Scientist: The target is a CopG family ribbon-helix-helix protein from Candidatus Lokiarchaeota archaeon: MAKKNPSKKSNYLGFRLSEEVLNKLDLIAQQENKSRGLVAKDAIEQWLNLELFNQNNNLIMISKTTFSKFLSKVNDEDLNSLANEVSSLYSDLMKFLVAEPMNDDSLKSYTGVSIELFGKNGLKWFNTIDIQIQKNILIFRGLHDLDEIFSNYFSFLYKNLLSEFFELELILTREEKTSNLVHLEFDFK

The starting nanobody, numbered sequentially along its chain, is: EVQLVESGGGLVQPGGSLRLSCAASGGTSTSNIMGWFRQAPGKEREFVAAIATTLGYIAYADSVKGRFTISADNSKNTAYLQMNSLKPEDTAVYYCAKGRSRRLKDWGQGTLVTVSS

Here is the predicted structure of the unmutated complex.
């Protein structure tokens, strides 16, 4: 590749901001140990990504507290029913994204796609996800900050999602659900 | 049975833009997943982008992130792929897909995108 014009890598954008906005940028810059310019750049990029993500998706923003309160008004039977209705949509998405046929490469693709979908780069339901598939055992471990009712909801959802995705009966062999952890182990029969 | 019609392909210079459309009709699928795949000559078909509107999820292949934007109009059952900053490596036949799984055989005929001087 030929030697590149500097303008390709560094396009300048300048604008005037009020002192109040600049003071807020400085506060954030201090808190995050960043320059004022980097904070501004990150904010612009985040807004553009959020705007493009949401314009066509019929999404609303609610607080995690409000979300947990909504779920808490639903008894376990209805929570399971809700989770199962939604699980088919996620199963279909997973099948759309994962390469066929089912083989060692497909299993690796499943774990990668699942981590991207539910993790920080996707839906942001979990802060950390670890998925292991060993012979007939699938282990899911996820850390979140959405309270225990979410752990219950996701556990219902994930069980049905897996059954539909793999088109197999899975036996839940271990389940640990807390205010910030989902740990599920399934045996493939 | 779902019918898919792709349109919007053509010849464009490097750095140019194109907008692909995929209109879906027929079928009673509850799936809201639509997406784009592409196949360059002599290569395997590869994922480009997908949108799942009821799930609020959009995915892009790493090679197109920041340059391509997928969107959908649910009232028209149509997905769009805005392709900006096109490169010769983007030259391919672009296929629309809809459904529960890419294991389904419902691919359109494709629309050719050629990026060349």
């Amino acid at each position: 590749m030929a030697k590149k014009n500097p303008s390709k890598k560094s396009n300048y954008l300048g604008f005037r901001l009020s002192e109040e906005v600049l003071n807020k940028l400085d506060l954030i810059a201090q808190q995050e140990n960043k320059s004022r310019g980097l904070v501004a750049k990150d904010a612009i990029e985040q807004w553009l990504n959020l705007e493009l993500f949401n314009q066509n998706n019929n999404l609303i923003m609610i607080s995690k507290t409000t979300f947990s309160k909504f779920l808490s008004k639903v008894n376990d039977e209805d929570l399971n029913s809700l989770a199962n209705e939604v699980s088919s949509l996620y199963s279909d998405l997973m099948k759309f994204l994962v390469a066929e046929p089912m083989n060692d490469d497909s299993l690796k693709s499943y774990t990668g796609v699942s981590i991207e979908l539910f993790g920080k780069n996707g839906l942001k339901w979990f802060n950390t996800i670890d998925i292991q598939i060993q012979k007939n055992i699938l282990i899911f471990r996820g850390l979140h900050d959405l309270d225990e009712i979410f752990s219950n909801y996701f556990s219902f959802l994930y069980k049905n999602l897996l059954s539909e995705f793999f088109e197999l009966e899975l036996i839940l062999t271990r389940e640990e659900k807390t205010s910030n952890l989902v740990h599920l182990e399934f045996d493939f029969k | 049975e779902v019918q898919l019609v792709e349109s919007g392909g053509g010849l464009v210079q490097p750095g140019g833009s194109l907008r692909l459309s995929c209109a879906a009709s027929g079928g009673t699928s509850t799936s809201n997943i639509m997406g784009w795949f592409r196949q360059a000559p002599g290569k395997e078909r590869e994922f480009v982008a997908a949108i799942a509107t009821t799930l609020g999820y959009i995915a892009y292949a790493d090679s197109v992130k920041g340059r391509f934007t997928i969107s959908a109009d649910n009232s028209k059952n149509t997905a769009y792929l805005q392709m900006n900053s096109l490169k010769p490596e983007d030259t391919a036949v672009y296929y629309c897909a809809k459904g529960r799984s890419r294991r389904l055989k419902d691919w359109g005929q494709g629309t050719l995108v050629t990026v060349s001087s």

All structures and outcomes here are predictions, and no experiment supports them.

How does the binder swap S101D, in CDR3, fare?

Colleague: It scores far below the starting design. Binder S101 only grazes target K95 and F96, and with aspartate there is no reliable predicted complex. A nearby lysine might seem to welcome an acid, so these light contacts don't explain the drop.

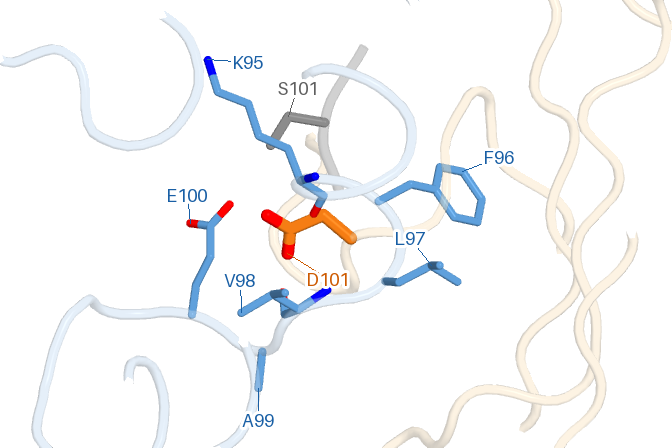
S101D near target K95 and F96, with the old side chain gray, the new one orange and target residues blue. Each close-up shows one of several predicted models, with close polar atoms joined by dashes; only those that persist from model to model count as bonds in the text.

Scientist: What about T30K/A97T, in CDR1 and CDR3?

Colleague: That also lands far below the start. Binder T30 has no stable contact, while A97 rests against target F96. The candidate has no dependable placement. Branched threonine may crowd the aromatic ring, but the swaps can't be judged separately.

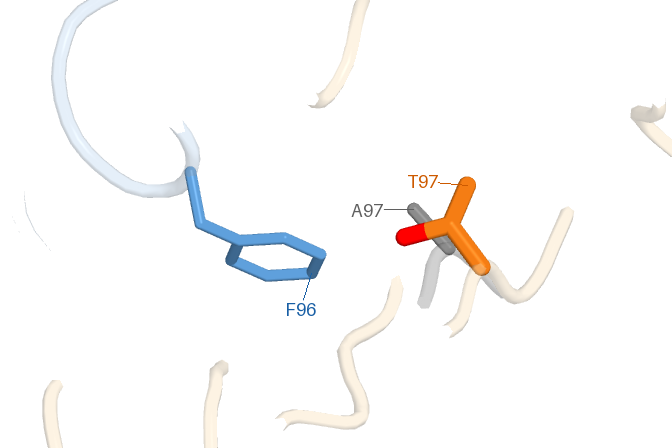
A97T beside target F96.

Scientist: And G35Y/L55F/R103F, an aromatic in each CDR?

Colleague: Far below the start, with the docking uncertain. Originally, binder G35 skims target F96, L55 nestles against target L89, Y90 and L93, and R103 forms a salt bridge with target E100. The rings may be too bulky, and phenylalanine cannot keep that charge pair.

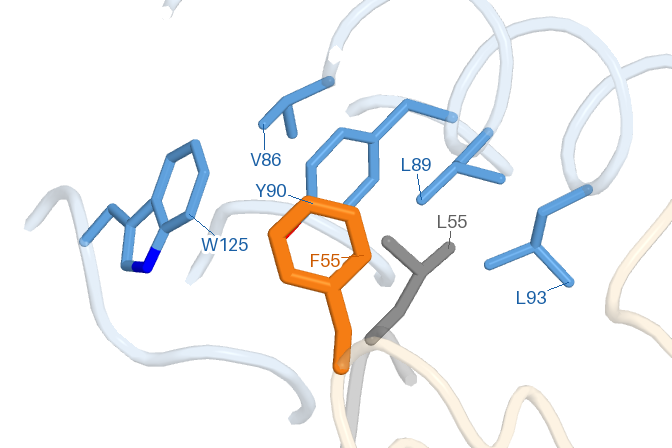
L55F among target L89, Y90 and L93.

Scientist: How does R100H/R103N do in CDR3?

Colleague: The pair scores far below the start. Binder R100 and R103 form salt bridges with target D92 and E100 respectively, although R103 also lies near the positive target K95. Their shorter, largely neutral replacements yield no convincing complex, plausibly because the attraction to those acids is lost.

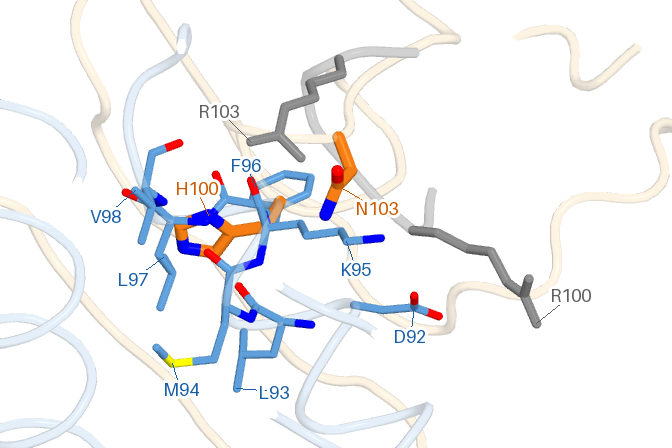
R100H/R103N near target D92, K95 and F96.

Scientist: What happens with I33L/L55G, in CDR1 and CDR2?

Colleague: It falls far below the start. Binder I33 lies against target D92, L93 and F96, and binder L55 covers the neighboring hydrophobic stretch of helix. Leucine changes the shape at 33 and glycine removes the side chain at 55. Either could explain why no clear binding mode emerges.

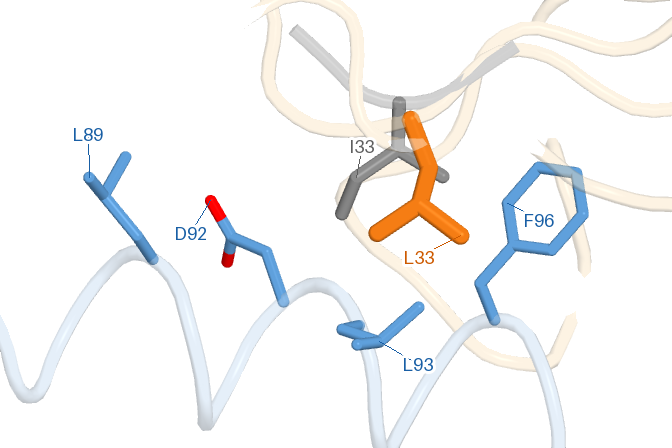
I33L beside target D92, L93 and F96.

Scientist: Take Y57I/G99W/R103K, across CDR2 and CDR3.

Colleague: Again the candidate scores far below the start, and its position is unresolved. Binder Y57 spans target L93, L117, G122 and L123, a surface isoleucine may cover poorly. Tryptophan adds bulk where binder G99 brushes target F96, and lysine keeps the charge at 103 but changes its reach. None can be singled out.

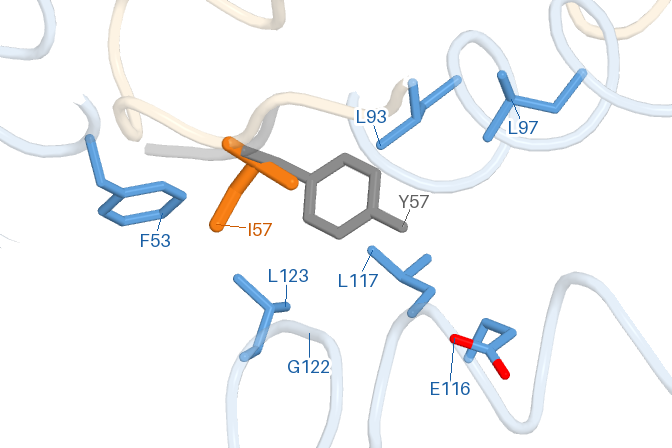
Y57I with target L93, L117, G122 and L123.

Scientist: What does K105R do in CDR3?

Colleague: It scores above the start and becomes the incumbent. Binder K105 has no lasting contact, whereas arginine lies against target F96 and hydrogen bonds to the target backbone at K95, F96 and V98. Its flat guanidinium group probably suits this helix end, where it can reach several exposed carbonyls. The gain comes even though binder R103 loses its packing and salt bridge with target E100.

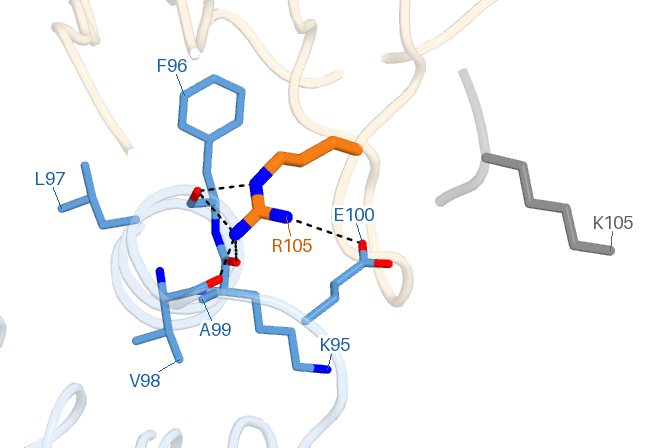
K105R near target K95, F96 and V98.

Scientist: On that background, how about G35F/R105S, in CDR1 and CDR3?

Colleague: Far below the incumbent, with no trustworthy complex. Serine is probably too short to reproduce the arginine's bonds to the target backbone, and phenylalanine may not fit where binder G35 sits near target F96.

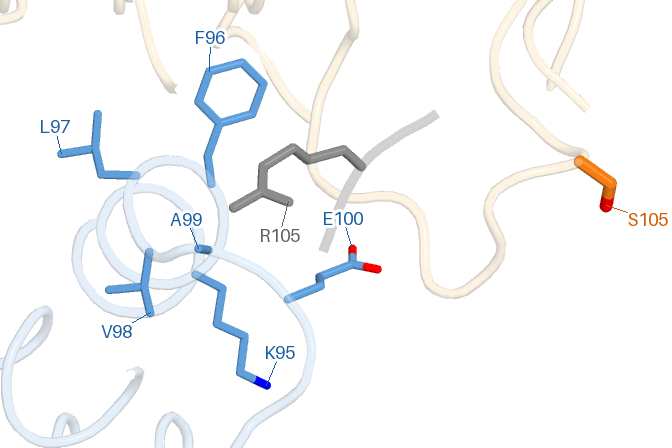
R105S near target K95, F96 and V98.

Scientist: And L55N alone, in CDR2?

Colleague: This single swap drops the design far below the incumbent. Leucine's contacts with target L89, Y90 and L93 give way to an uncertain placement. Asparagine is similar in size but polar, which suggests that this patch needs a hydrophobic partner.

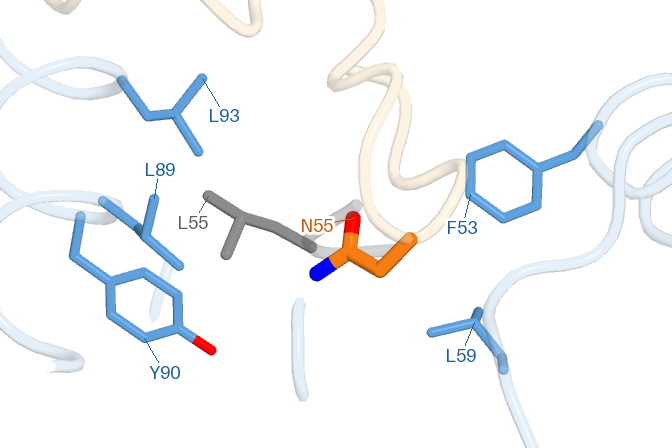
L55N among target L89, Y90 and L93.

Scientist: Where does the CDR3 pair R102T/R105F come out?

Colleague: It scores far below the incumbent. Binder R102 makes only glancing contact with target D92 and K95, while R105 bonds to the target backbone. A phenylalanine side chain cannot donate those hydrogen bonds, and both swaps remove positive charge. Without a reliable structure, the cause stays open.

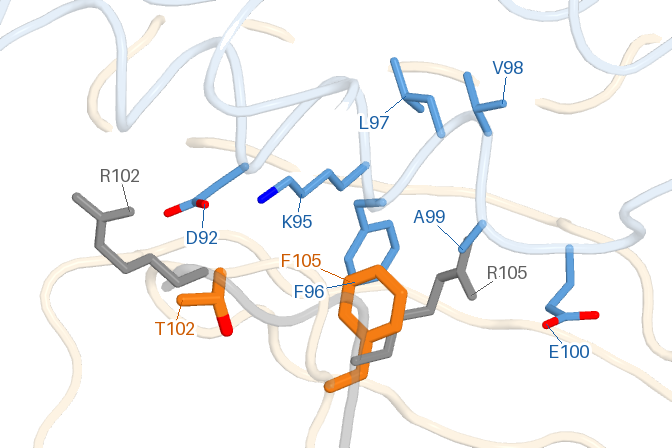
R102T/R105F with target D92, K95, F96 and V98.

Scientist: What of G35L/I58T, in CDR1 and CDR2?

Colleague: That is far below the incumbent too, and it fails to dock convincingly. Binder I58 leans on target F53, and threonine offers that ring less nonpolar surface. Leucine may also crowd target F96, though each enlargement of binder G35 so far comes with other swaps.

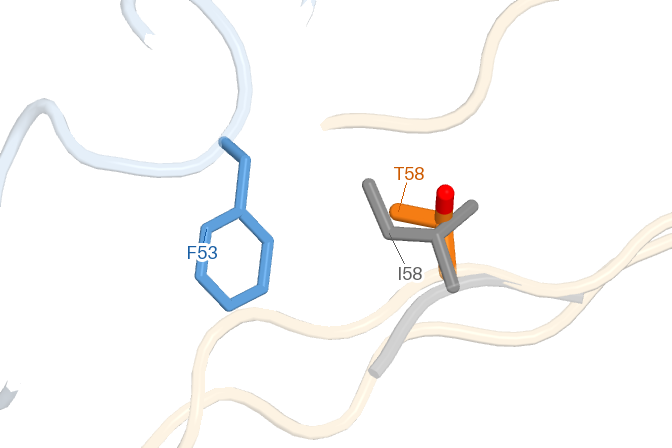
I58T beside target F53.

Scientist: How does I58D do by itself?

Colleague: It scores far below the incumbent. The swap puts a charge where isoleucine meets target F53, and no dependable complex results. Stripping water from a carboxylate to set it against a nonpolar ring is probably too costly.

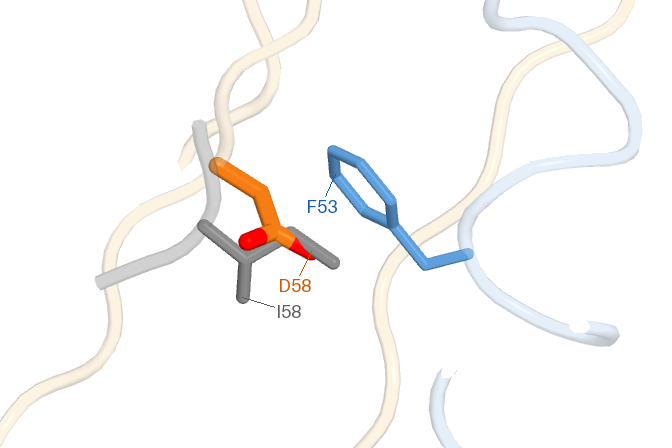
I58D beside target F53.

Scientist: Consider I51T/A97G/R102P, in CDR2 and CDR3.

Colleague: The trio comes in far below the incumbent, with no settled placement. Binder I51 touches target F53 and A97 touches target F96, so those swaps trim nonpolar surface next to both rings. Proline could also distort CDR3, where R102 grazes target D92 and K95. Their shares are unknown.

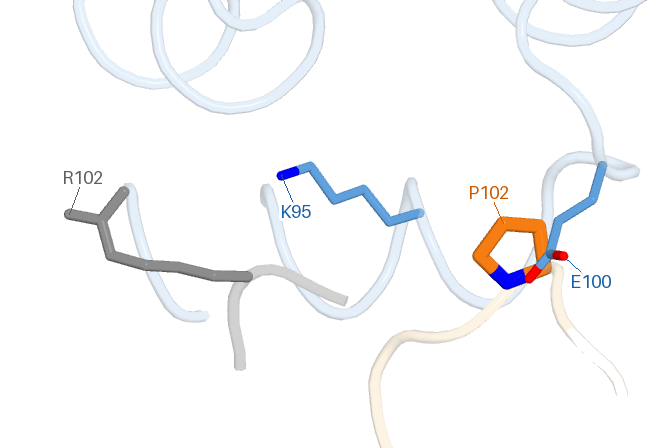
R102P near target K95 and E100.

Scientist: What about T53S/G56Y, both in CDR2?

Colleague: This scores above the incumbent, so both swaps carry forward with K105R. Before, binder T53 only skims target F53, N58 and L59, and binder G56 skims target F53, L59 and L123. Now binder S53 makes a backbone hydrogen bond to target Q55. The tyrosine lies against target F53, Q55 and L59, and hydrogen bonds to both the backbone and side chain of Q55.

A ring with a polar tip seems well suited to this mixed surface, though neither swap is tested alone. Elsewhere, binder I58 and S71 gain contact with target L52, and binder A59 with target L97, while binder R105 loses its bond to target V98.

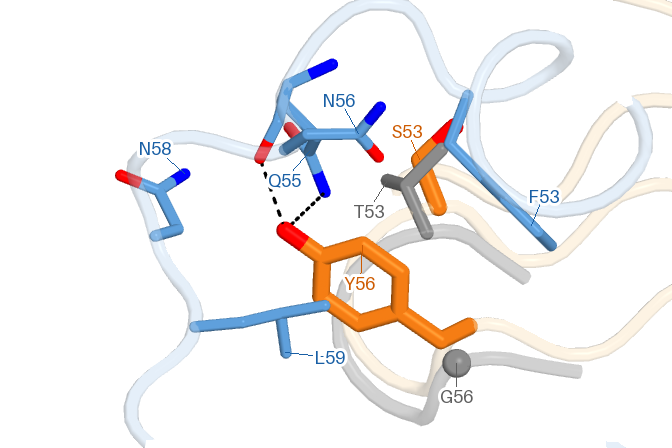
T53S/G56Y with target F53, Q55, N58 and L59.

Scientist: And Y57F, next door in CDR2?

Colleague: It scores about level with the incumbent and is not kept. Phenylalanine retains the tyrosine's contacts with target L93 and L117, and trades target G122 for E116. The hydroxyl appears dispensable.

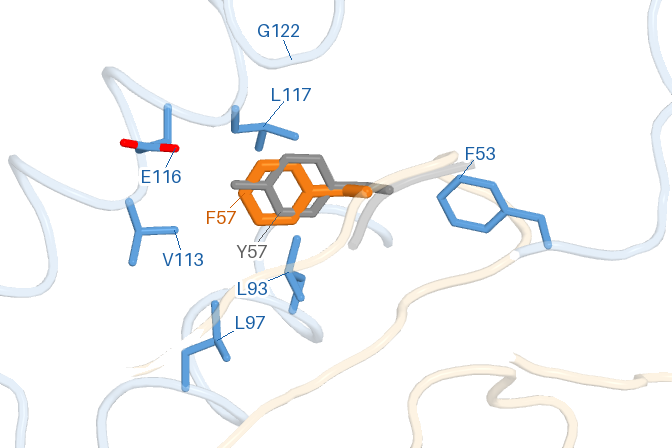
Y57F among target L93, E116, L117 and G122.

Scientist: What if R105K restores the lysine in CDR3?

Colleague: The reversal scores below the incumbent, so arginine stays. Both side chains rest on target F96 here, and the contacts don't explain the difference. The result does agree with the earlier preference for arginine.

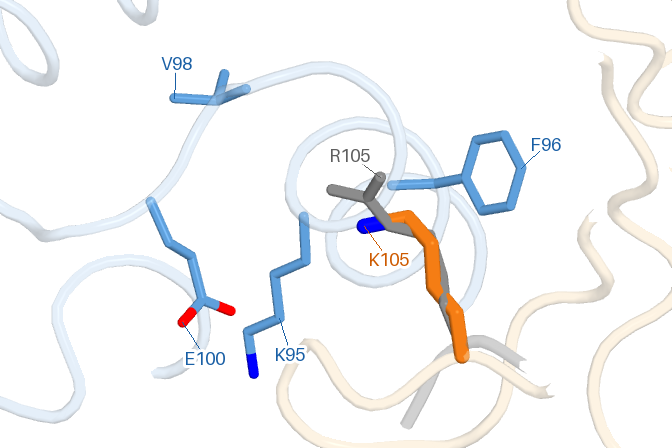
R105K near target K95, F96 and V98.

Scientist: How does I33M/Y57D fare, in CDR1 and CDR2?

Colleague: Far below the incumbent, with no clear docking arrangement. Aspartate replaces a ring lying on target L93, L117 and G122, probably a poor setting for a charge. Flexible methionine may also fit target D92, L93 and F96 less snugly than isoleucine does.

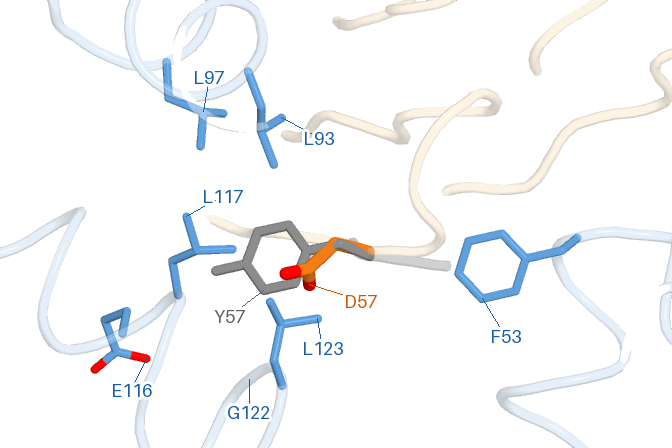
Y57D among target L93, E116, L117 and G122.

Scientist: And S29D/T30R/Y57F, in the same two loops?

Colleague: It scores above the incumbent and replaces it. Binder S29 and T30 have no persistent contacts, but the new R30 lies along target S88 and L89 and forms a salt bridge with target D92. Binder S31 gains a hydrogen bond to that same acid. Binder F57 keeps the contacts with target L93, L117 and G122, and adds E116.

Since Y57F alone is neutral, the gain probably comes from CDR1. Arginine is the likelier contributor, because binder D29 puts a like charge near target D92, but no candidate separates them.

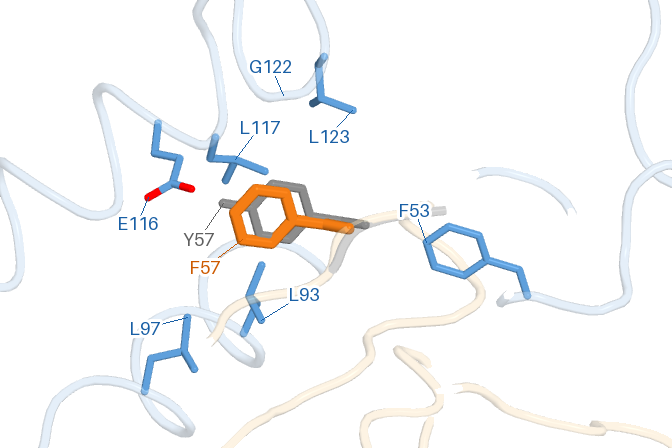
Y57F with target L93, E116, L117 and G122.

Scientist: Which design is best overall?

Colleague: That one, carrying S29D/T30R/T53S/G56Y/Y57F/K105R. It scores far above the start, and its interface is predicted with confidence. Its sequence is: EVQLVESGGGLVQPGGSLRLSCAASGGTDRSNIMGWFRQAPGKEREFVAAIASTLYFIAYADSVKGRFTISADNSKNTAYLQMNSLKPEDTAVYYCAKGRSRRLRDWGQGTLVTVSS

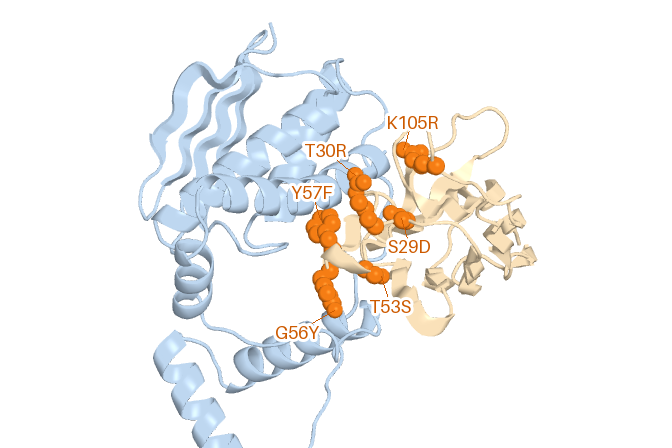
The whole final complex, with the target pale blue, the binder pale orange and side chains that differ from the start as orange spheres.

Scientist: So what does this target want from a binder?

Colleague: The predictions favor hydrophobic cover for the target helix bearing L89, Y90, L93, F96 and L97. Binder I33, L55 and an aromatic at 57 supply it, along with F37, F47, A50, A59 and A97. Tyrosine and phenylalanine serve about equally at 57.

A second patch, around target L52, F53, Q55 and L59, takes the nonpolar binder I51 and I58, plus Y56, which arrives together with S53. The framework joins in here, with binder T69 and S71 against target L52, and binder A72, D73 and N74 hydrogen bonding to target L52, N54 and Q55 respectively.

At the edges, the predictions favor arginine over lysine at binder 105, where it meets target F96 and bonds to its backbone. They also appear to favor partners for target D92, here binder R30 and S31. Binder R103 ends up paired with target E167, though its own worth is never isolated.

The clearest things to avoid in the binder are polar asparagine at 55 and aspartate at 58 or 101, each very costly alone. Bulk at 35 or 99, changes at 33 or 97, loss of the ring at 57 and removal of CDR3 arginines at 100, 102 or 103 also look unfavorable, but that evidence comes only from combined swaps.